Side-chain preferences of a minibinder against the transcription repressor NadR

The target is NadR from Acidaminococcus, possibly a single domain of it, with the sequence: MINRERREKILEILQNSTEPISGLKLSRLLNVTRQIIVGDIAILRSGGHPIISSARGYLLQNIMGPKGCGRCIACKGKNLDSKELQDEMYAVVDNGGMISEMNLKSSIYGDIQIKMEIHSRRDAQQYLEQVRQTGFPFITVVTGGLHSLYVQTHNEEELRAIKKCLDELGLLDENCELE

The starting design is a helical minibinder of 73 residues: SSRAQVKQNAKIFVKMLKAEAKTSPKARKFYEKHFKGLSEKEQEETAYEPFLLLFPAQKRAVEEEEEEEEEEN

Predicted starting complex, target first:
Amino acid sequence: MINRERREKILEILQNSTEPISGLKLSRLLNVTRQIIVGDIAILRSGGHPIISSARGYLLQNIMGPKGCGRCIACKGKNLDSKELQDEMYAVVDNGGMISEMNLKSSIYGDIQIKMEIHSRRDAQQYLEQVRQTGFPFITVVTGGLHSLYVQTHNEEELRAIKKCLDELGLLDENCELE
Amino acid sequence: SSRAQVKQNAKIFVKMLKAEAKTSPKARKFYEKHFKGLSEKEQEETAYEPFLLLFPAQKRAVEEEEEEEEEEN
């Protein structure tokens, strides 16, 4: 993929996303180094594209949708079973959130991005039934429980309630970003 | 493509599971049951269909691309 084509792909990805996308995630999607992504973003900005940099990654300002908050919550599973994942998903949706992605983190092999749309207990139950049908252990087993949830909320109060509930369940990672 | 992305994620999944199996009995039992003794290609193929069931948005994207390919052919 030539550099111009890669930068066009970065724009396409950002245009189709309602949430920040990390430089690491872009590097994996495009099979290049993170340093190359940083350079590509700089070139796109100098070309006039309104790319916002944040702690959670890059966003194209013109593509931000309805009023809402996208947040990455660092989590750590302990029992690594379906009940725990259900409790985690319920903690989000019961407090007004939606799960848009789960990210399985590995320092050695990179991350696996699991896009999902969990808006309700019903969505969570349907997902868990699909997991049960596979006979596979829960996906967080492969990282020893380490993962991130990308959630959307209407406001910071909902995000705070979600984090409190996850913390009470013992599922919030000690390295959770508070912002 | 969505299919290519799912195949790459399935490959990474097996590698992560193999590494975790070194320290986790739960991961080890699963790895040994499904993947031990298989080639890297066989492991990827074995993980593909279960991987799709774990990731419903990816499954929908792959299904839509396959339907489009069938209509074109």

The site combines a target strand, running from D111 to K115, with the preceding loop residue Y109 and a largely hydrophobic surface formed by V131, T134, F136, P137, I139, V141 and V142. The binder's first helix lies against target Y109, I112 and V142, its second and third helices meet F136, and the start of its fourth reaches Y127 and K115. All structures here are computed, and every binding outcome is a prediction drawn from them rather than a measurement. Each candidate is made from, and compared with, the best design so far, called the parent sequence. Swaps always refer to binder residues.

1. Bearing the A19→Y swap, the binder is predicted to bind the target with about the same strength. Alanine at this position in the first helix rests against target Y109, and tyrosine does likewise. The larger ring finds no additional partner, which may be why it adds nothing, and the parent sequence keeps A19.

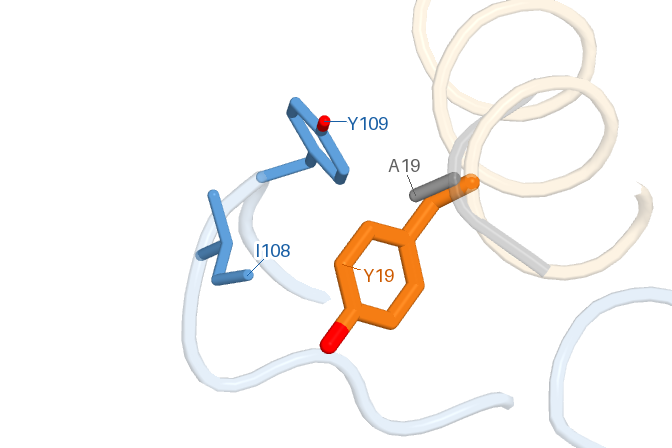
A19→Y is shown beside target I108 and Y109, with the old side chain in gray, the new one in orange and target residues in blue. The close-ups each come from a single predicted structure, whose polar contacts are dashed; the text follows the consensus of the predictions, so the two can differ.

2. A19→S + E20→I is expected to weaken binding. In the parent sequence, A19 touches target Y109 and E20 touches target V142. The candidate cannot be placed reliably on the target, so its contacts are unknown and neither swap can be blamed alone. Both are dropped.

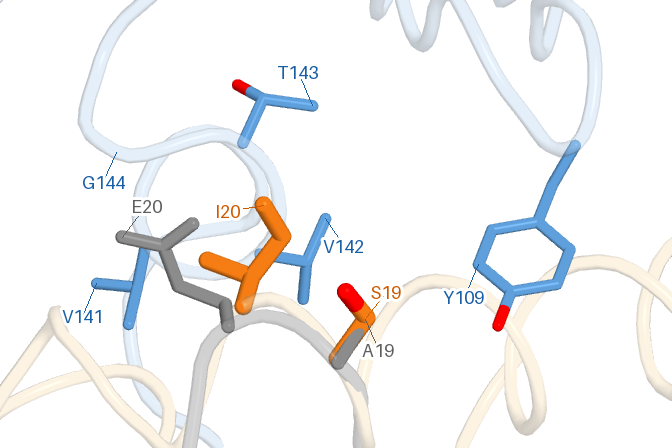
A19→S + E20→I is overlaid on the parent's pose, near target Y109, V141 and V142.

3. M16→Y + F30→M may render the binder less potent than the parent sequence, according to the prediction. Binder M16 nestles among target L104, S106, Y109, I112 and V142, while F30 lies against target F136 and P137. A rigid tyrosine might fit poorly where a flexible methionine sits, but the candidate has no dependable pose and the two effects cannot be separated. The parent sequence stands.

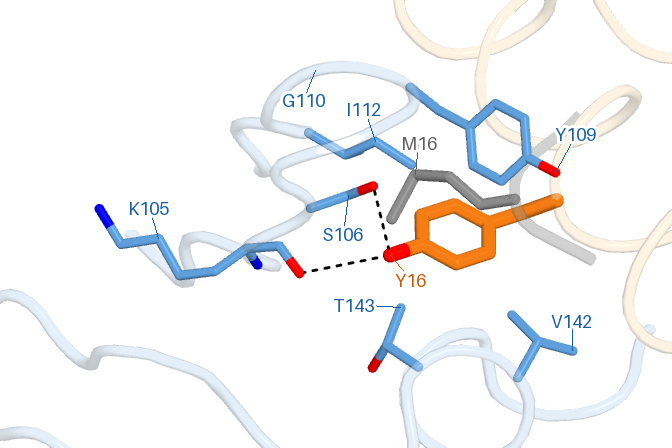
M16→Y is shown among target S106, Y109, I112 and V142.

4. Swap in S2→Y + L54→Q and the design ends up a stronger binder in the model. Binder S2 has no lasting contact, and Y2 only grazes target K115. In the third helix, L54 lies against target V131, T134, F136 and I139, with a backbone hydrogen bond to Y127. Q54 keeps only V131 and T134 from this set, but forms hydrogen bonds to T134 and to the backbone of target P137, while binder F51 gains target I139. An amide plausibly suits this polar edge of the hydrophobic surface, although its contribution is not isolated. Both swaps are carried forward.

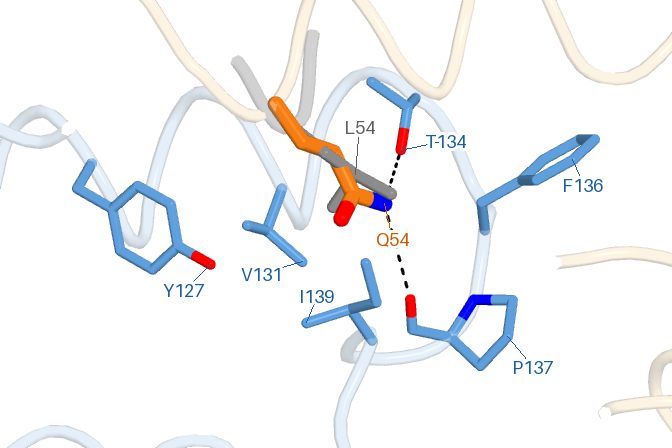
L54→Q is shown with target Y127, V131, T134, F136, P137 and I139.

5. Relative to the parent sequence, E20→S + Q54→E is predicted to bind far worse. The swaps alter the residue touching target V142 and the amide bonded to target T134 and P137. A charged glutamate cannot donate a hydrogen bond to a backbone carbonyl as glutamine can, and it is costly to bury. This explanation is tentative, since the candidate's placement is uncertain and position 20 changes too. Neither swap is kept.

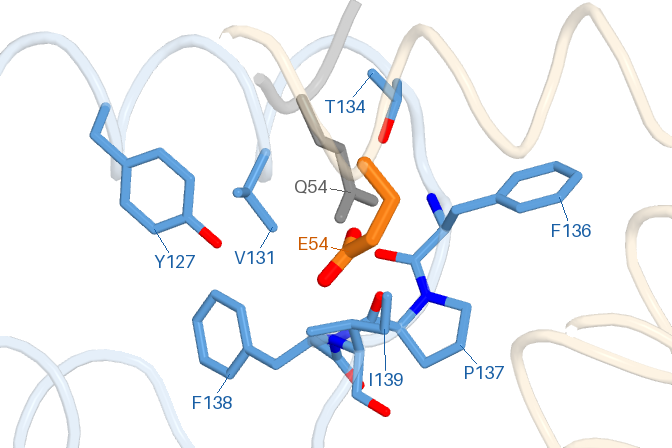
Q54→E is overlaid on the parent's pose, near target V131, T134 and P137.

6. With the F30→G swap, the binder is computed to bind more strongly. F30, in the second helix, presses on target P137, which glycine hardly reaches. Elsewhere, binder H34 gains target G135 and F55 gains target M116, while F51 loses I139 and Q54 loses its packing against T134 and its bond to P137. Removing the ring may let the binder settle differently, though this mixed exchange does not fully explain the gain. G30 enters the parent sequence.

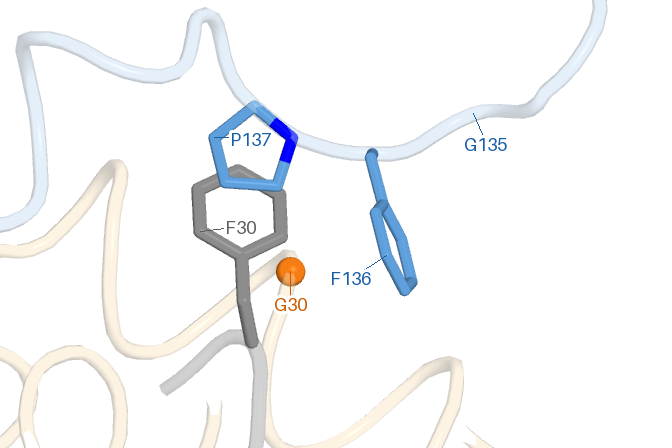
F30→G is shown beside target G135, F136 and P137.

7. G30→M is expected to weaken binding. Methionine makes fuller contact with target P137 and reaches V141, but binder H34, F55 and A57 lose their respective contacts with target G135, M116 and E117. Since glycine outperforms both phenylalanine and methionine, bulk here seems to hold other parts of the binder away from the target. G30 stays.

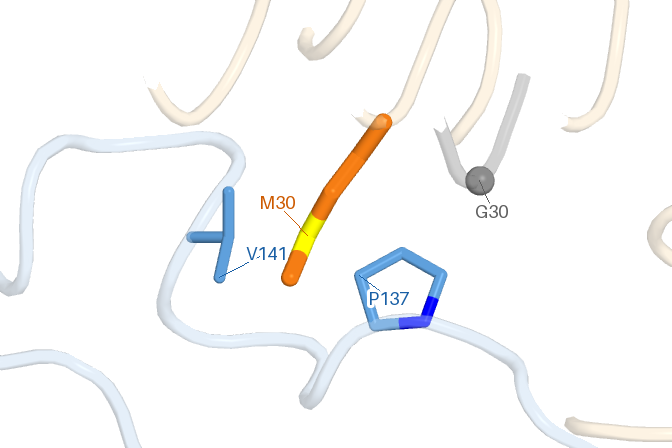
G30→M is shown with target P137 and V141.

8. A57→M may render the binder far less potent, as modelled against the parent sequence. Near the start of the fourth helix, both side chains lie against target K115, M116 and E117. Binder Q58 gains a hydrogen bond to the backbone of target Q113, but N9 loses its own, and Y2 and H34 part from target K115 and G135. The longer side chain probably displaces the binder along the strand, and the swap is discarded.

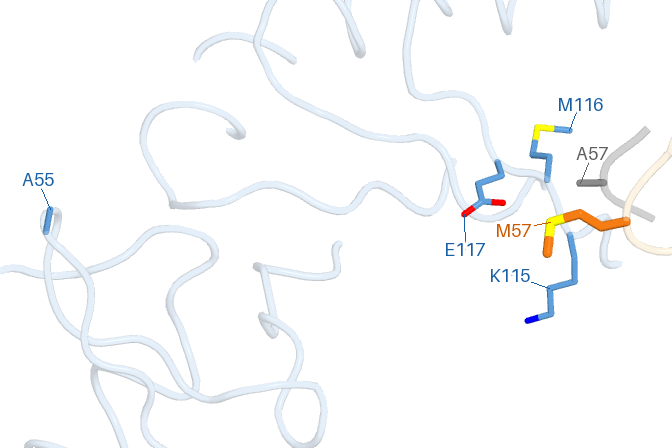
A57→M is shown against target K115, M116 and E117.

9. Swap in E20→D + A27→V and the predicted result is a weaker binder. V27 meets target V141 more fully than alanine does, but D20 only skims V141 and V142, whereas E20 rests on V142. Binder M16 also loses target S106, and F55 loses target M116. The shorter aspartate may offer too little hydrocarbon to these valines, although either swap could be responsible. The parent sequence is unchanged.

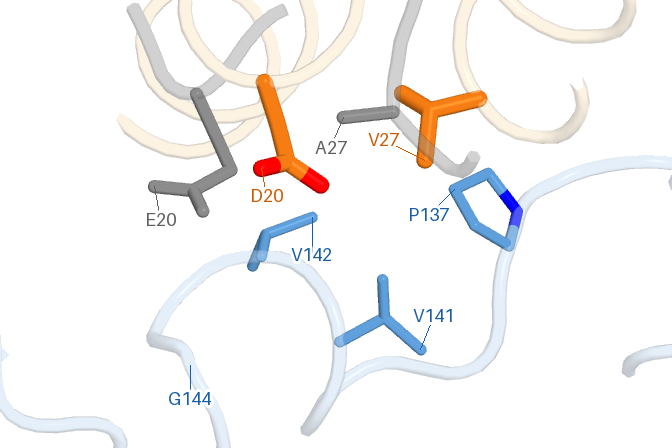
E20→D + A27→V is shown near target P137, V141 and V142.

10. Relative to the parent sequence, A19→E + A57→G is computed to bind worse. Both alanine contacts loosen, leaving E19 scarcely in reach of target Y109 and G57 only brushing target K115, M116 and E117. Together with the methionine result, this suggests that a methyl group suits position 57, though the new charge at position 19 may also matter. Both alanines are retained.

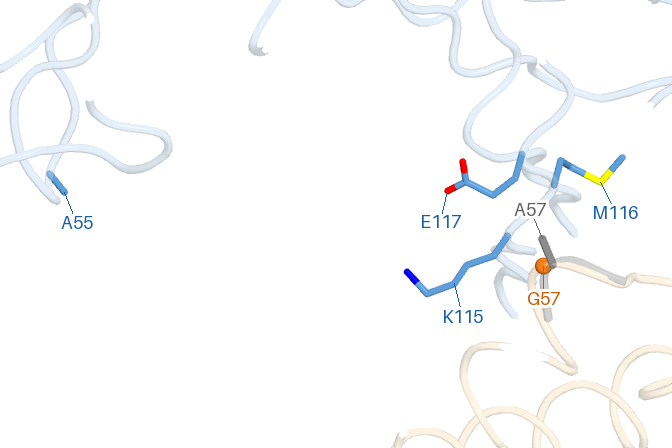
A57→G is shown against target K115, M116 and E117.

11. Bearing K41→E + P50→M, the binder is predicted to bind more strongly. Both positions are in the third helix, where residue 41 makes no persistent target contact in either form. M50 lies on target F136, as proline does, but binder I12 gains target G110, and F13 and F51 both gain target I112. Methionine restores a backbone NH and offers a flexible hydrophobic chain, which may help the surrounding residues to seat. Both swaps pass into the parent sequence.

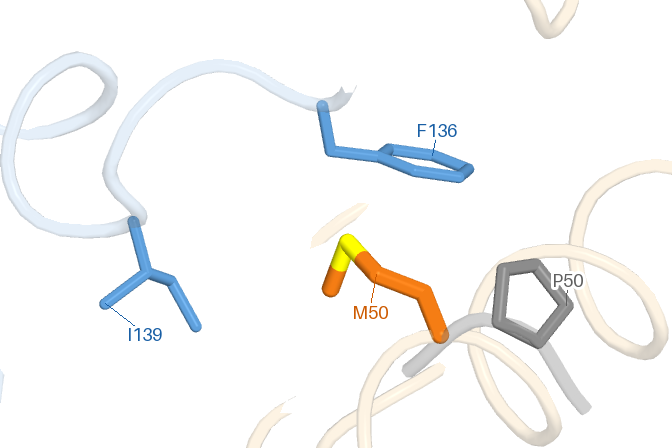
P50→M is shown with target F136 and I139.

12. H34→V + M50→V is expected to weaken binding. Both valines still touch target F136, but the hydrogen bond from H34 to the backbone of target G135 disappears. Binder I12 loses target G110 and F51 loses target I112 and I114, and new contacts by binder L17, K26 and Q58 evidently do not compensate. Short, branched side chains may support this helical surface poorly, but the share of each swap is unknown. Neither is adopted.

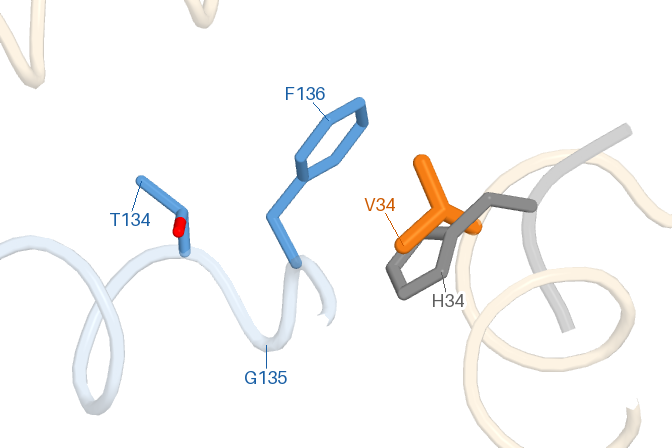
H34→V is shown beside target T134, G135 and F136.

13. M50→P may render the binder less potent than the parent sequence, by the computed comparison. Contact with target F136 persists and binder L17 gains target P137, but the contacts that I12, F13 and F51 acquire in candidate 11 are lost. Because E41 remains, this reversal isolates a benefit of methionine, apparently exerted through packing around target I112. M50 is kept.

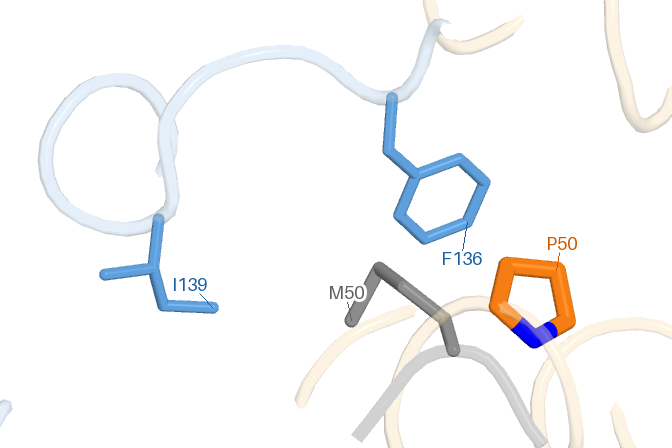
M50→P is shown with target F136 and I139.

14. Swap in E20→A + E67→A and the design ends up with stronger predicted binding. A20 touches target V142 as glutamate does, and position 67, in the fourth helix, has no stable contact before or after. The contacts therefore do not explain the gain. Alanine favors helices and removes a charge beside a hydrophobic patch, either of which might help, but neither swap is tested alone. Both are carried forward.

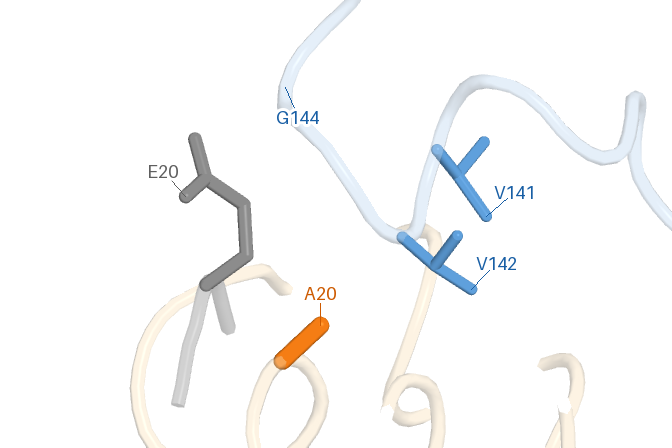
E20→A is shown near target V141, V142 and G144.

15. Relative to the parent sequence, F51→A + E72→S is predicted to bind worse. Binder F51 covers target I112, I114 and I139, and E72 forms a salt bridge with target R34, whereas neither replacement holds a contact. Binder F13 also trades target I112 for F136, T46 loses F136, and Y2 gains target K115. The loss of the aromatic packing, the charge pair or both could account for the decline, and the parent sequence is retained.

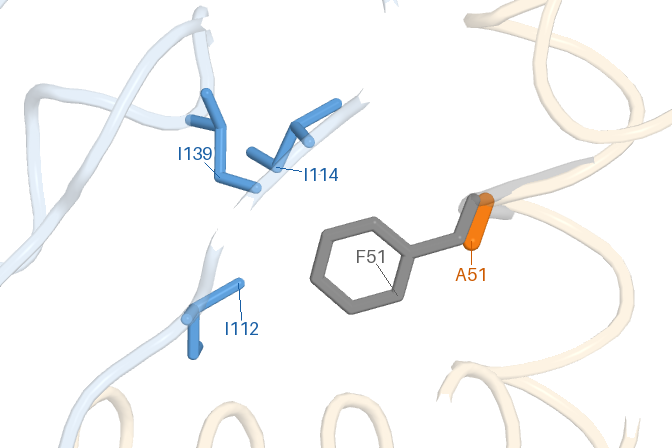
F51→A is shown with target I112, I114 and I139.

The best design overall is candidate 14, which has a confidently modelled interface and is predicted to bind far better than the starting design. It carries S2→Y + E20→A + F30→G + K41→E + P50→M + L54→Q + E67→A.

Its sequence is: SYRAQVKQNAKIFVKMLKAAAKTSPKARKGYEKHFKGLSEEEQEETAYEMFLLQFPAQKRAVEEEEAEEEEEN

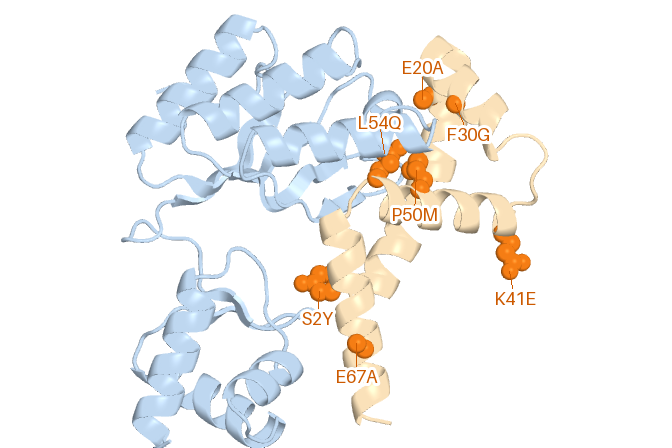
The final complex is shown with the target in pale blue, the binder in pale orange and the side chains that differ from the start as orange spheres.

For this target, the predictions favor a hydrophobic center, with binder F13, F51 and F55 covering the patch formed by target I112, I114 and I139, and M16 lying between target Y109 and V142. Position 50 prefers methionine to proline against target F136. At the rim, the favored design uses hydrogen-bonding side chains, H34 for the backbone of target G135 and Q54 for target T134, while R60 and E72 pair with target E117 and R34. Small residues suit the close approaches, with glycine at position 30 beside target P137, alanine at 57 against target K115 to E117 and, less certainly, alanine at 20 against target V142.

The clearest things to avoid are bulk at binder positions 30 and 57 and proline at 50, while enlarging A19 to tyrosine brings no predicted benefit. Paired swaps also caution, without isolating a cause, against tyrosine at 16, glutamate at 54, valine at 34 and 50, glycine at 57 and removal of the F51 ring. In these models, a side chain is best judged by how it lets the whole interface settle, as well as by what it touches itself.